The target was the terminase small subunit from Planctomycetia, possibly just one domain of it.

Target sequence: MSTRFREWRPGFLDALARCGNVRDACADAGIHRSTAYERRAKDAAFAEAWDDAIDDAADELEQEARRRAVEGTERTRFVRTGTDDAGRPVYERISFREYSDLLLIFLLKAVRPEKYRDRYDVKATVAAMAGGREALDAD

Starting nanobody, numbered sequentially along the chain: QVQLQESGGGLVQPGGSLRLSCAASGTTVSRVAMGWYRQAPGKERELVASIYRSGTAIYAESVEGRFTISRDNVKNTLYLQMNSLKPEDTAMYYCRDIRRNSWGQGTQVTVSS

Predicted complex (target, then binder):
Amino acid sequence: MSTRFREWRPGFLDALARCGNVRDACADAGIHRSTAYERRAKDAAFAEAWDDAIDDAADELEQEARRRAVEGTERTRFVRTGTDDAGRPVYERISFREYSDLLLIFLLKAVRPEKYRDRYDVKATVAAMAGGREALDAD
Amino acid sequence: QVQLQESGGGLVQPGGSLRLSCAASGTTVSRVAMGWYRQAPGKERELVASIYRSGTAIYAESVEGRFTISRDNVKNTLYLQMNSLKPEDTAMYYCRDIRRNSWGQGTQVTVSS
């Protein structure tokens, strides 16, 4: 099926900006990847919007990684807190914050690659830095 | 939370002009892909125009040359300048932060002879 470029272009770019994934954006637009790349090579405005959509998605991923590493993610669990008068267990919903050491390691490597490459004990460094969090910069 | 509020819709004659505004909070319009969509009575919502972080704008064929999407980074506001309006442009117009899939409540544009 031949679909005109101008018909699928807006929907493809919309999907690309939403998901940051060329394969999924092609599927959403109903086109083959080769068609998308062929048009990218021929149309400068399309290529520019494509790159912008990818950069937008990448920036969101970096922001989420920083949020999970620095601020943590709120989690809930049900935990047994006792037993009622009939002998049945009593459960409570509790909230706590979960932090990602892996994402913090990636952020440190991005900010200070000379210092935090793979040979260092990043967990020990991260624990020390967690006490002074305000100094962590990731760009 | 992303919050988007559209304004500027109204009733106009064919050939007239309107400028829609979308005041944004919780997102920065200059750093993300933003779009205008419309839904006419009895039709599905369709993309009208989108603008990407570099300022590149992409338009639906039906409005190209007549509509212009733009933004004001100081006011954090997205705009749609609609010129040479036609009865077919009659629809509810929506502002969207595309990545976050956040929508405004819409503003009605009616073009009648």

All structures and effects on binding described here were computed, and none was measured.

## Mutant 1: R53Y, I58L, R96H

In the binder's CDR2, R53 lay against target D52 and D55 and formed a salt bridge with D59, while I58 rested on target R9, P10, L13 and A49. R96, in CDR3, paired with target D14. With R53Y, I58L and R96H, predicted affinity was far lower than for the parent, the best design so far. No reliable pose emerged. Losing positive charges opposite an acidic surface may have hurt, but the swaps could not be judged separately.

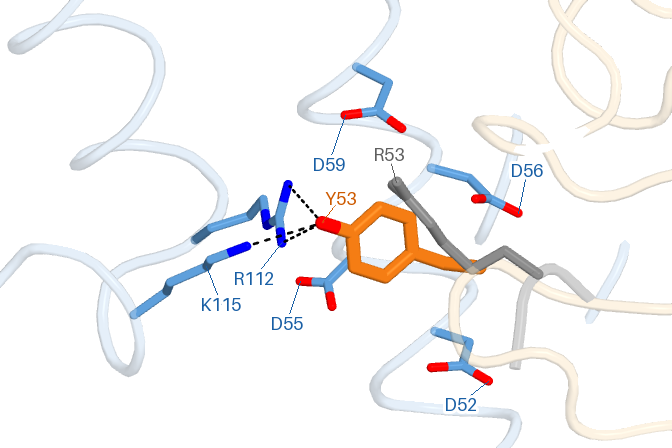
R53Y near target D52, D55, D56 and D59, with the old side chain in gray, the new one in orange and target residues in blue. In every panel, a dashed line is a polar contact in that particular model; some don't hold up in repeat predictions, and the text doesn't count them.

## Mutant 2: I58W

Binder I58 covered target P10, L13 and A49, along with R9. Swapping in tryptophan gave a much weaker predicted binder, which the model could not place with confidence. The double ring was probably too bulky for this largely nonpolar patch.

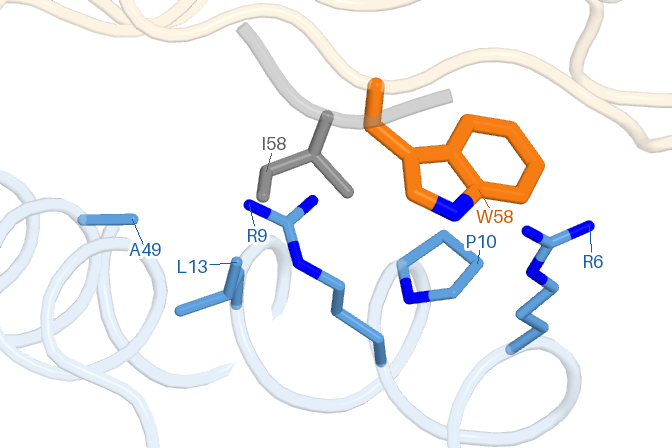
I58W with target R6, R9, P10, L13 and A49.

## Mutant 3: R53G, T56A, I58D

Binder T56 touched target A45 and hydrogen-bonded to E48, between R53 at the target's aspartates and I58 at the nonpolar patch. The R53G, T56A, I58D mutant showed far poorer predicted binding and no dependable pose. Removing a salt bridge, trimming a side chain and putting a charge against target L13 were all plausible costs.

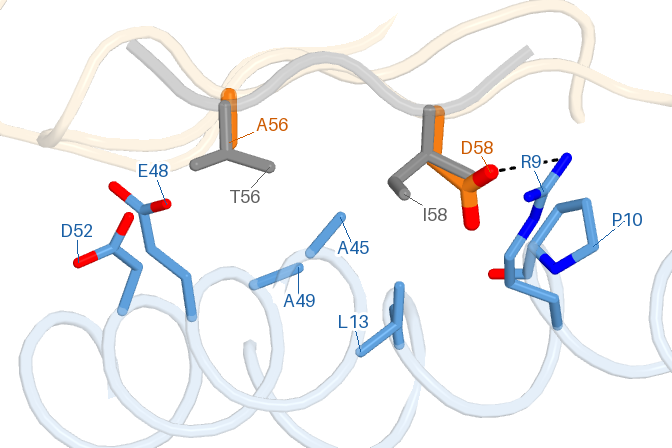
I58D and T56A with target R9, P10, L13, A45, E48, A49 and D52.

## Mutant 4: R31L, S54G, I98D

Binder R31, in CDR1, only grazed target D56 and D59. S54 hydrogen-bonded to target D52 through both backbone and side chain, and I98 leaned on target D14. With R31L, S54G and I98D, computed affinity fell sharply and the pose became uncertain. Glycine lacks serine's hydroxyl, and the new aspartate may have repelled target D14, though neither effect was isolated.

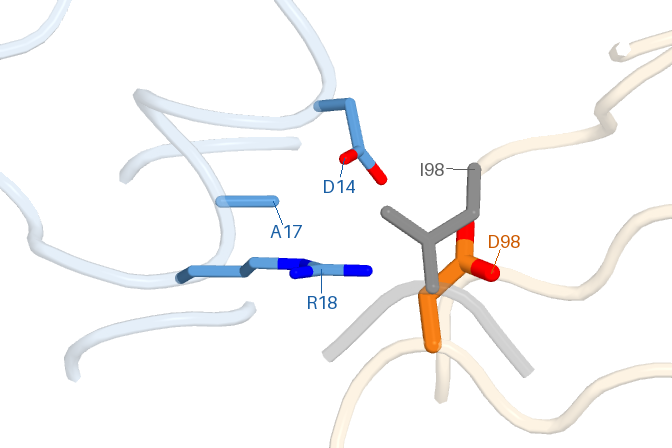
I98D with target D14, A17 and R18.

## Mutant 5: V32S, R53K, T56V

Binder V32 sat against target D56, R53 bridged to target D59, and T56 met target A45 and E48. For V32S, R53K and T56V together, predicted affinity was higher, and this mutant became the parent.

S32 barely reached target D56, but K53 formed salt bridges with target D55 and D59. V56 gave up threonine's hydrogen bond and nestled against target A45, E48 and A49. Elsewhere, binder R100 lost its salt bridge to target E60. Lysine kept the positive charge, and valine offered threonine's shape with a greasier surface that may have suited the alanines. No single swap could be credited.

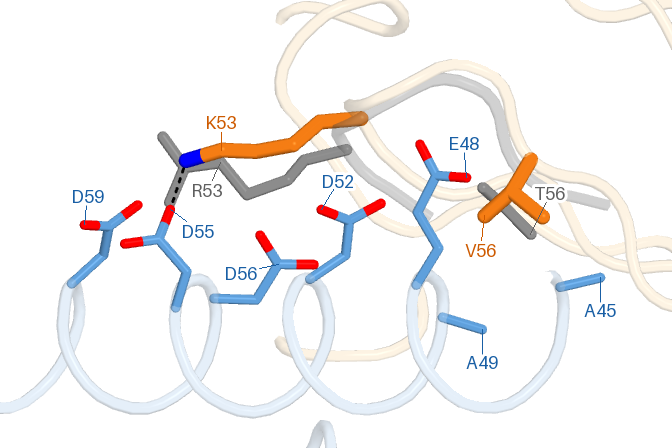
T56V and R53K with target A45, E48, A49, D52, D55, D56 and D59.

## Mutant 6: N101D

Binder N101, in CDR3, had no lasting contact with the target. With aspartate swapped in, the nanobody was predicted to bind about as well as the parent, which was kept. D101 made no steady contact either, which probably explained the indifference.

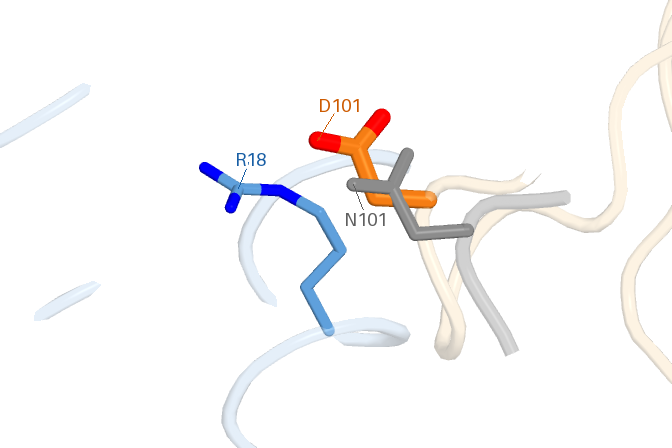
N101D with target R18.

## Mutant 7: V56Y

Binder V56 lay on target A45, E48 and A49. The V56Y mutant showed much poorer modelled binding, with no trustworthy pose. Alanines let a partner come close to a helix, and a tyrosine ring may not have fitted the narrow gap.

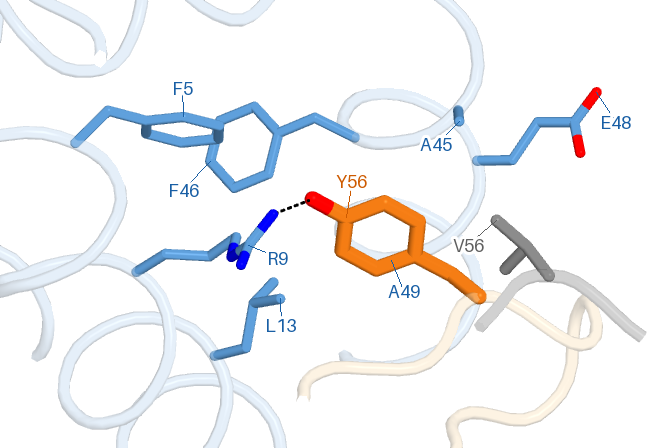
V56Y with target F5, R9, L13, A45, F46, E48 and A49.

## Mutant 8: V56P

Proline next replaced binder V56 against target A45, E48 and A49, and predicted affinity fell. P56 still touched target E48 and A49 but no longer A45, while binder K53 gained a backbone hydrogen bond to target D52. Proline is compact enough to fit, but it seemed to cover the helix less fully than valine and may have constrained the loop.

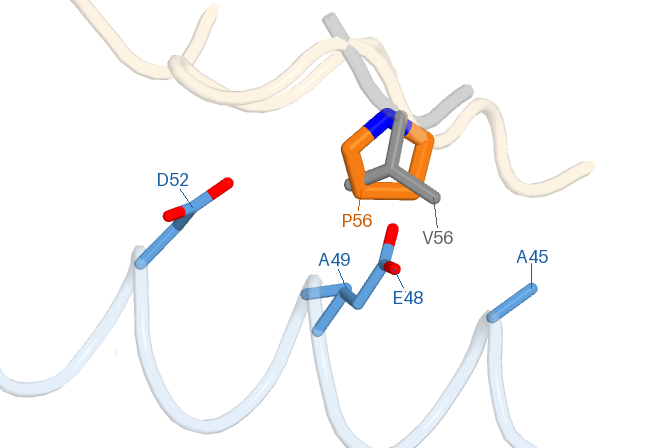
V56P with target A45, E48, A49 and D52.

## Mutant 9: T28D, A33S, K53S

In the binder's CDR1, T28 made no regular contact and the A33 backbone hydrogen-bonded to target D56. K53 paired with target D55 and D59. With T28D, A33S and K53S, predicted affinity was far below the parent's.

D28 stayed clear of the target, S33 hydrogen-bonded to target D56, and S53 only brushed target D52 and D56. Binder I58 picked up target P10 and binder E64 bridged to target R9, but binder E61 came near the like-charged target E7. Losing lysine's salt bridges was a likely cost, although it was not tested alone.

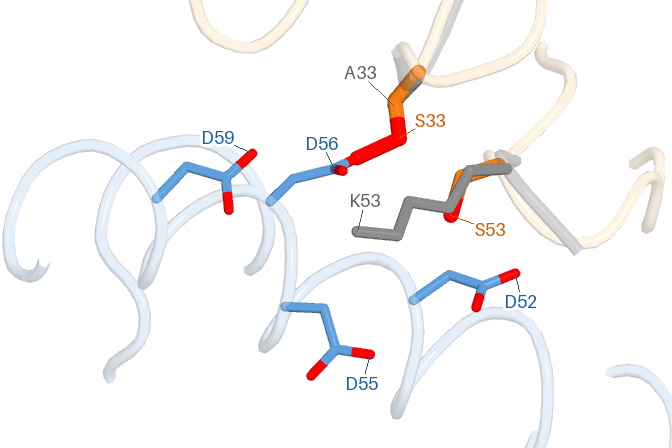
K53S and A33S with target D52, D55, D56 and D59.

## Mutant 10: R31K, Y52H, S54N

Binder R31 skimmed target D56, Y52 rested on target L13, A49 and D52, and S54 hydrogen-bonded to target E48 and D52. Swapping in R31K, Y52H and S54N left a far weaker predicted binder without a convincing pose. Histidine offers less nonpolar surface than tyrosine, and asparagine may have been too long for serine's hydrogen bonds. Each swap's share was unknown.

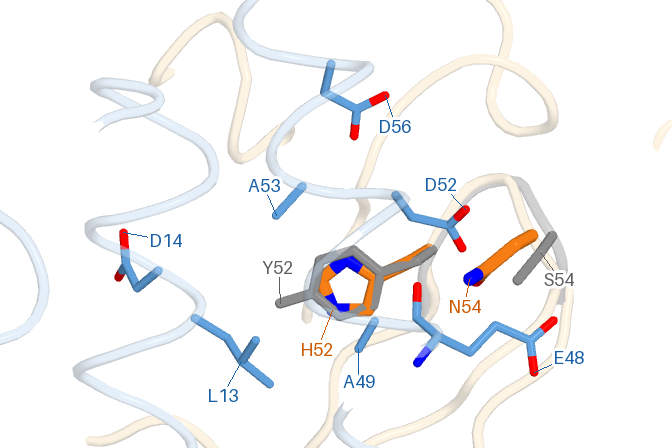
Y52H and S54N laid onto the parent's pose, with target L13, D14, E48, A49, D52, A53 and D56.

## Mutant 11: R96W

Binder R96 formed a salt bridge with target D14, close to the like-charged target R18. The R96W mutant showed far poorer predicted binding and could not be placed reliably. Tryptophan removed any repulsion from R18, but the lost salt bridge and added bulk probably mattered more.

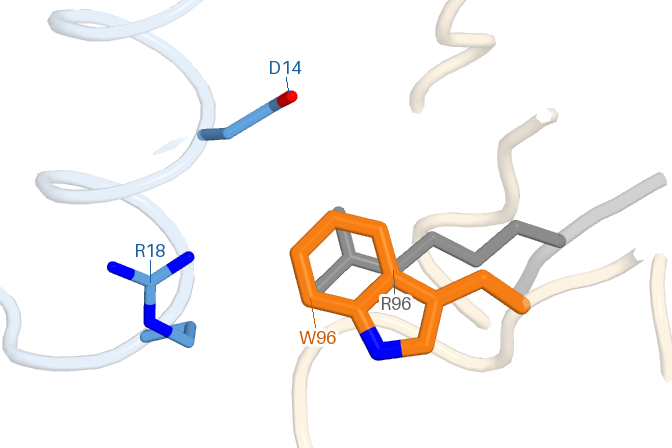
R96W with target D14 and R18.

## Mutant 12: V56G

Binder V56, on target A45, E48 and A49, was changed to glycine. Computed affinity dropped steeply, and no clear pose was found. Glycine presumably left the helix uncovered and loosened the loop, suggesting that this position could be too small as well as too large.

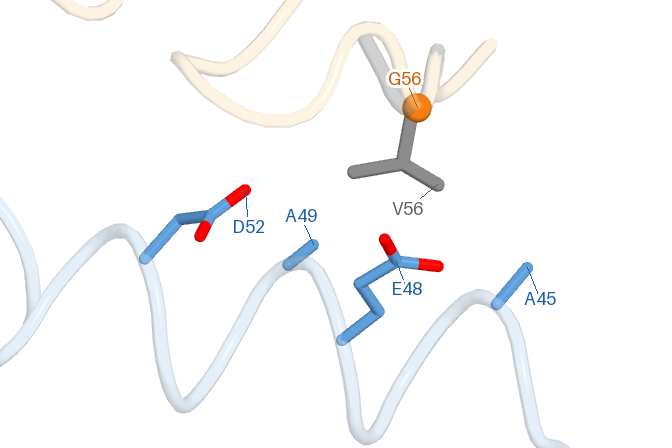
V56G laid onto the parent's pose, with target A45, E48, A49 and D52.

## Mutant 13: S32R, A33P, K53S

Binder S32 scarcely touched target D56, the A33 backbone hydrogen-bonded to that residue, and K53 bridged to target D55 and D59. With S32R, A33P and K53S, predicted affinity was much lower and the pose was unresolved. Proline has no backbone NH to donate, and serine again removed the charge at 53. Either could have contributed, as could arginine's bulk.

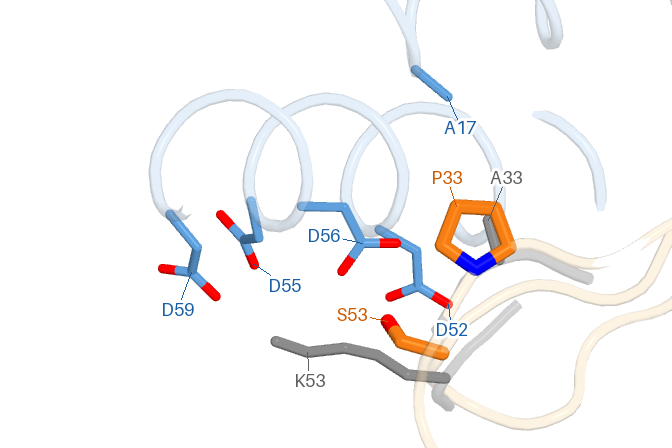
K53S and A33P with target A17, D52, D55, D56 and D59.

## Mutant 14: Y52P, S54R, I98L

Binder Y52 covered target L13, A49 and D52, S54 bonded to target E48 and D52, and I98 touched target D14. Swapping in Y52P, S54R and I98L produced a much weaker binder in the model, with no settled pose. Losing the ring and crowding serine's site looked more disruptive than the conservative leucine, but this mutant could not separate them.

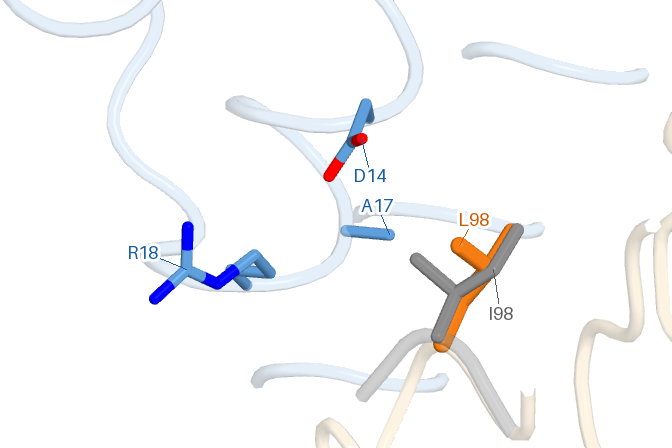
I98L laid onto the parent's pose, with target D14, A17 and R18.

## Mutant 15: I58F

In the parent, binder I58 touched target R9, L13 and A49. The I58F mutant showed far better predicted binding and became the new parent.

F58 kept those contacts and also reached target A45. Binder K53 gained a backbone hydrogen bond to target D52, binder Y59 moved its backbone hydrogen bond from target R9 to R6, and binder I98 added target A17. A single flat ring appeared to fill the patch more completely than isoleucine without tryptophan's excess bulk.

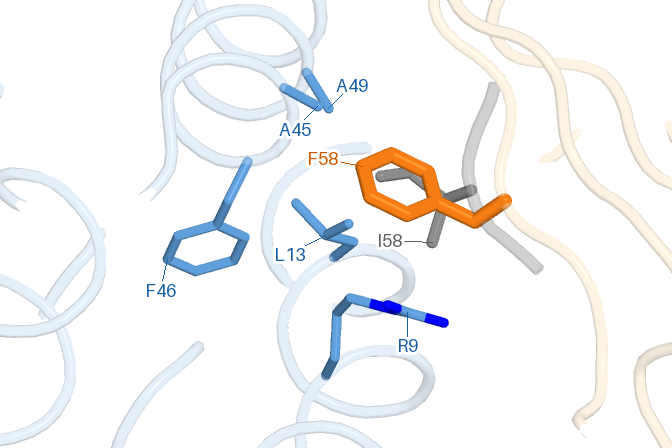
I58F with target R9, L13, A45, F46 and A49.

## Mutant 16: V56W

Binder V56 shared target A45 and A49 with F58 and also touched target E48. When it became tryptophan, predicted affinity fell a long way and the model found no credible pose. As with tyrosine, a large ring probably overfilled the site.

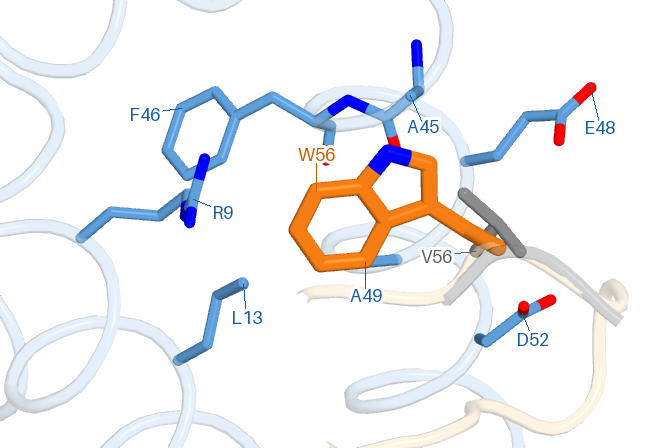
V56W laid onto the parent's pose, with target R9, L13, A45, F46, E48, A49 and D52.

## Mutant 17: R96K

Binder R96 still paired with target D14 near target R18. For R96K, predicted affinity was far lower than the parent's. K96 kept the salt bridge, while binder I98 lost touch with target A17. These contacts did little to explain so large a drop, though arginine's reach or broad charged tip may have mattered.

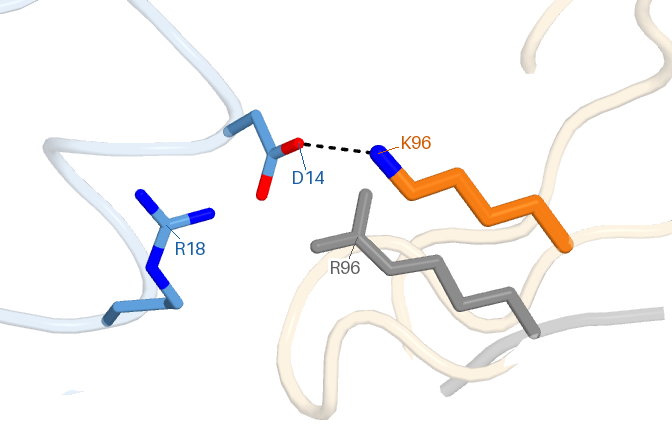
R96K with target D14 and R18.

## The best design

Mutant 15, carrying V32S, R53K, T56V and I58F, was the best overall. It was predicted to bind far better than the starting nanobody, with a moderately confident interface.

Final sequence: QVQLQESGGGLVQPGGSLRLSCAASGTTVSRSAMGWYRQAPGKERELVASIYKSGVAFYAESVEGRFTISRDNVKNTLYLQMNSLKPEDTAMYYCRDIRRNSWGQGTQVTVSS

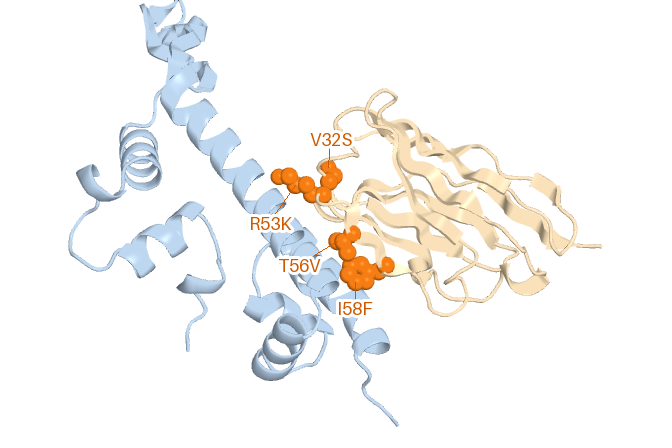
The final complex, with the target in pale blue, the binder in pale orange and side chains that differ from the start as orange spheres.

## What the target wanted

The predictions favored close nonpolar packing by CDR2 on the target's helices. Binder position 58 did best with phenylalanine against target R9, L13, A45 and A49, and poorly with tryptophan. Position 56 suited valine, whereas proline did worse, and glycine, tyrosine and tryptophan far worse. Binder Y52, on target L13 and A49, and S54, bonded to target D52, looked worth keeping, although they were only changed alongside other residues.

Around this patch, the predictions favored positive charges facing the target's acids: lysine or arginine at binder 53 near target D59, and specifically arginine at 96 for target D14. In the final model, binder R99 and R100 also bridged to target E60, R100 to target D56, and binder E64 to target R6, while binder I98 lay on target D14 and A17. The main things to avoid were oversized rings at 56 and 58, glycine at 56, replacing R96 and, less certainly, removing the charge at 53.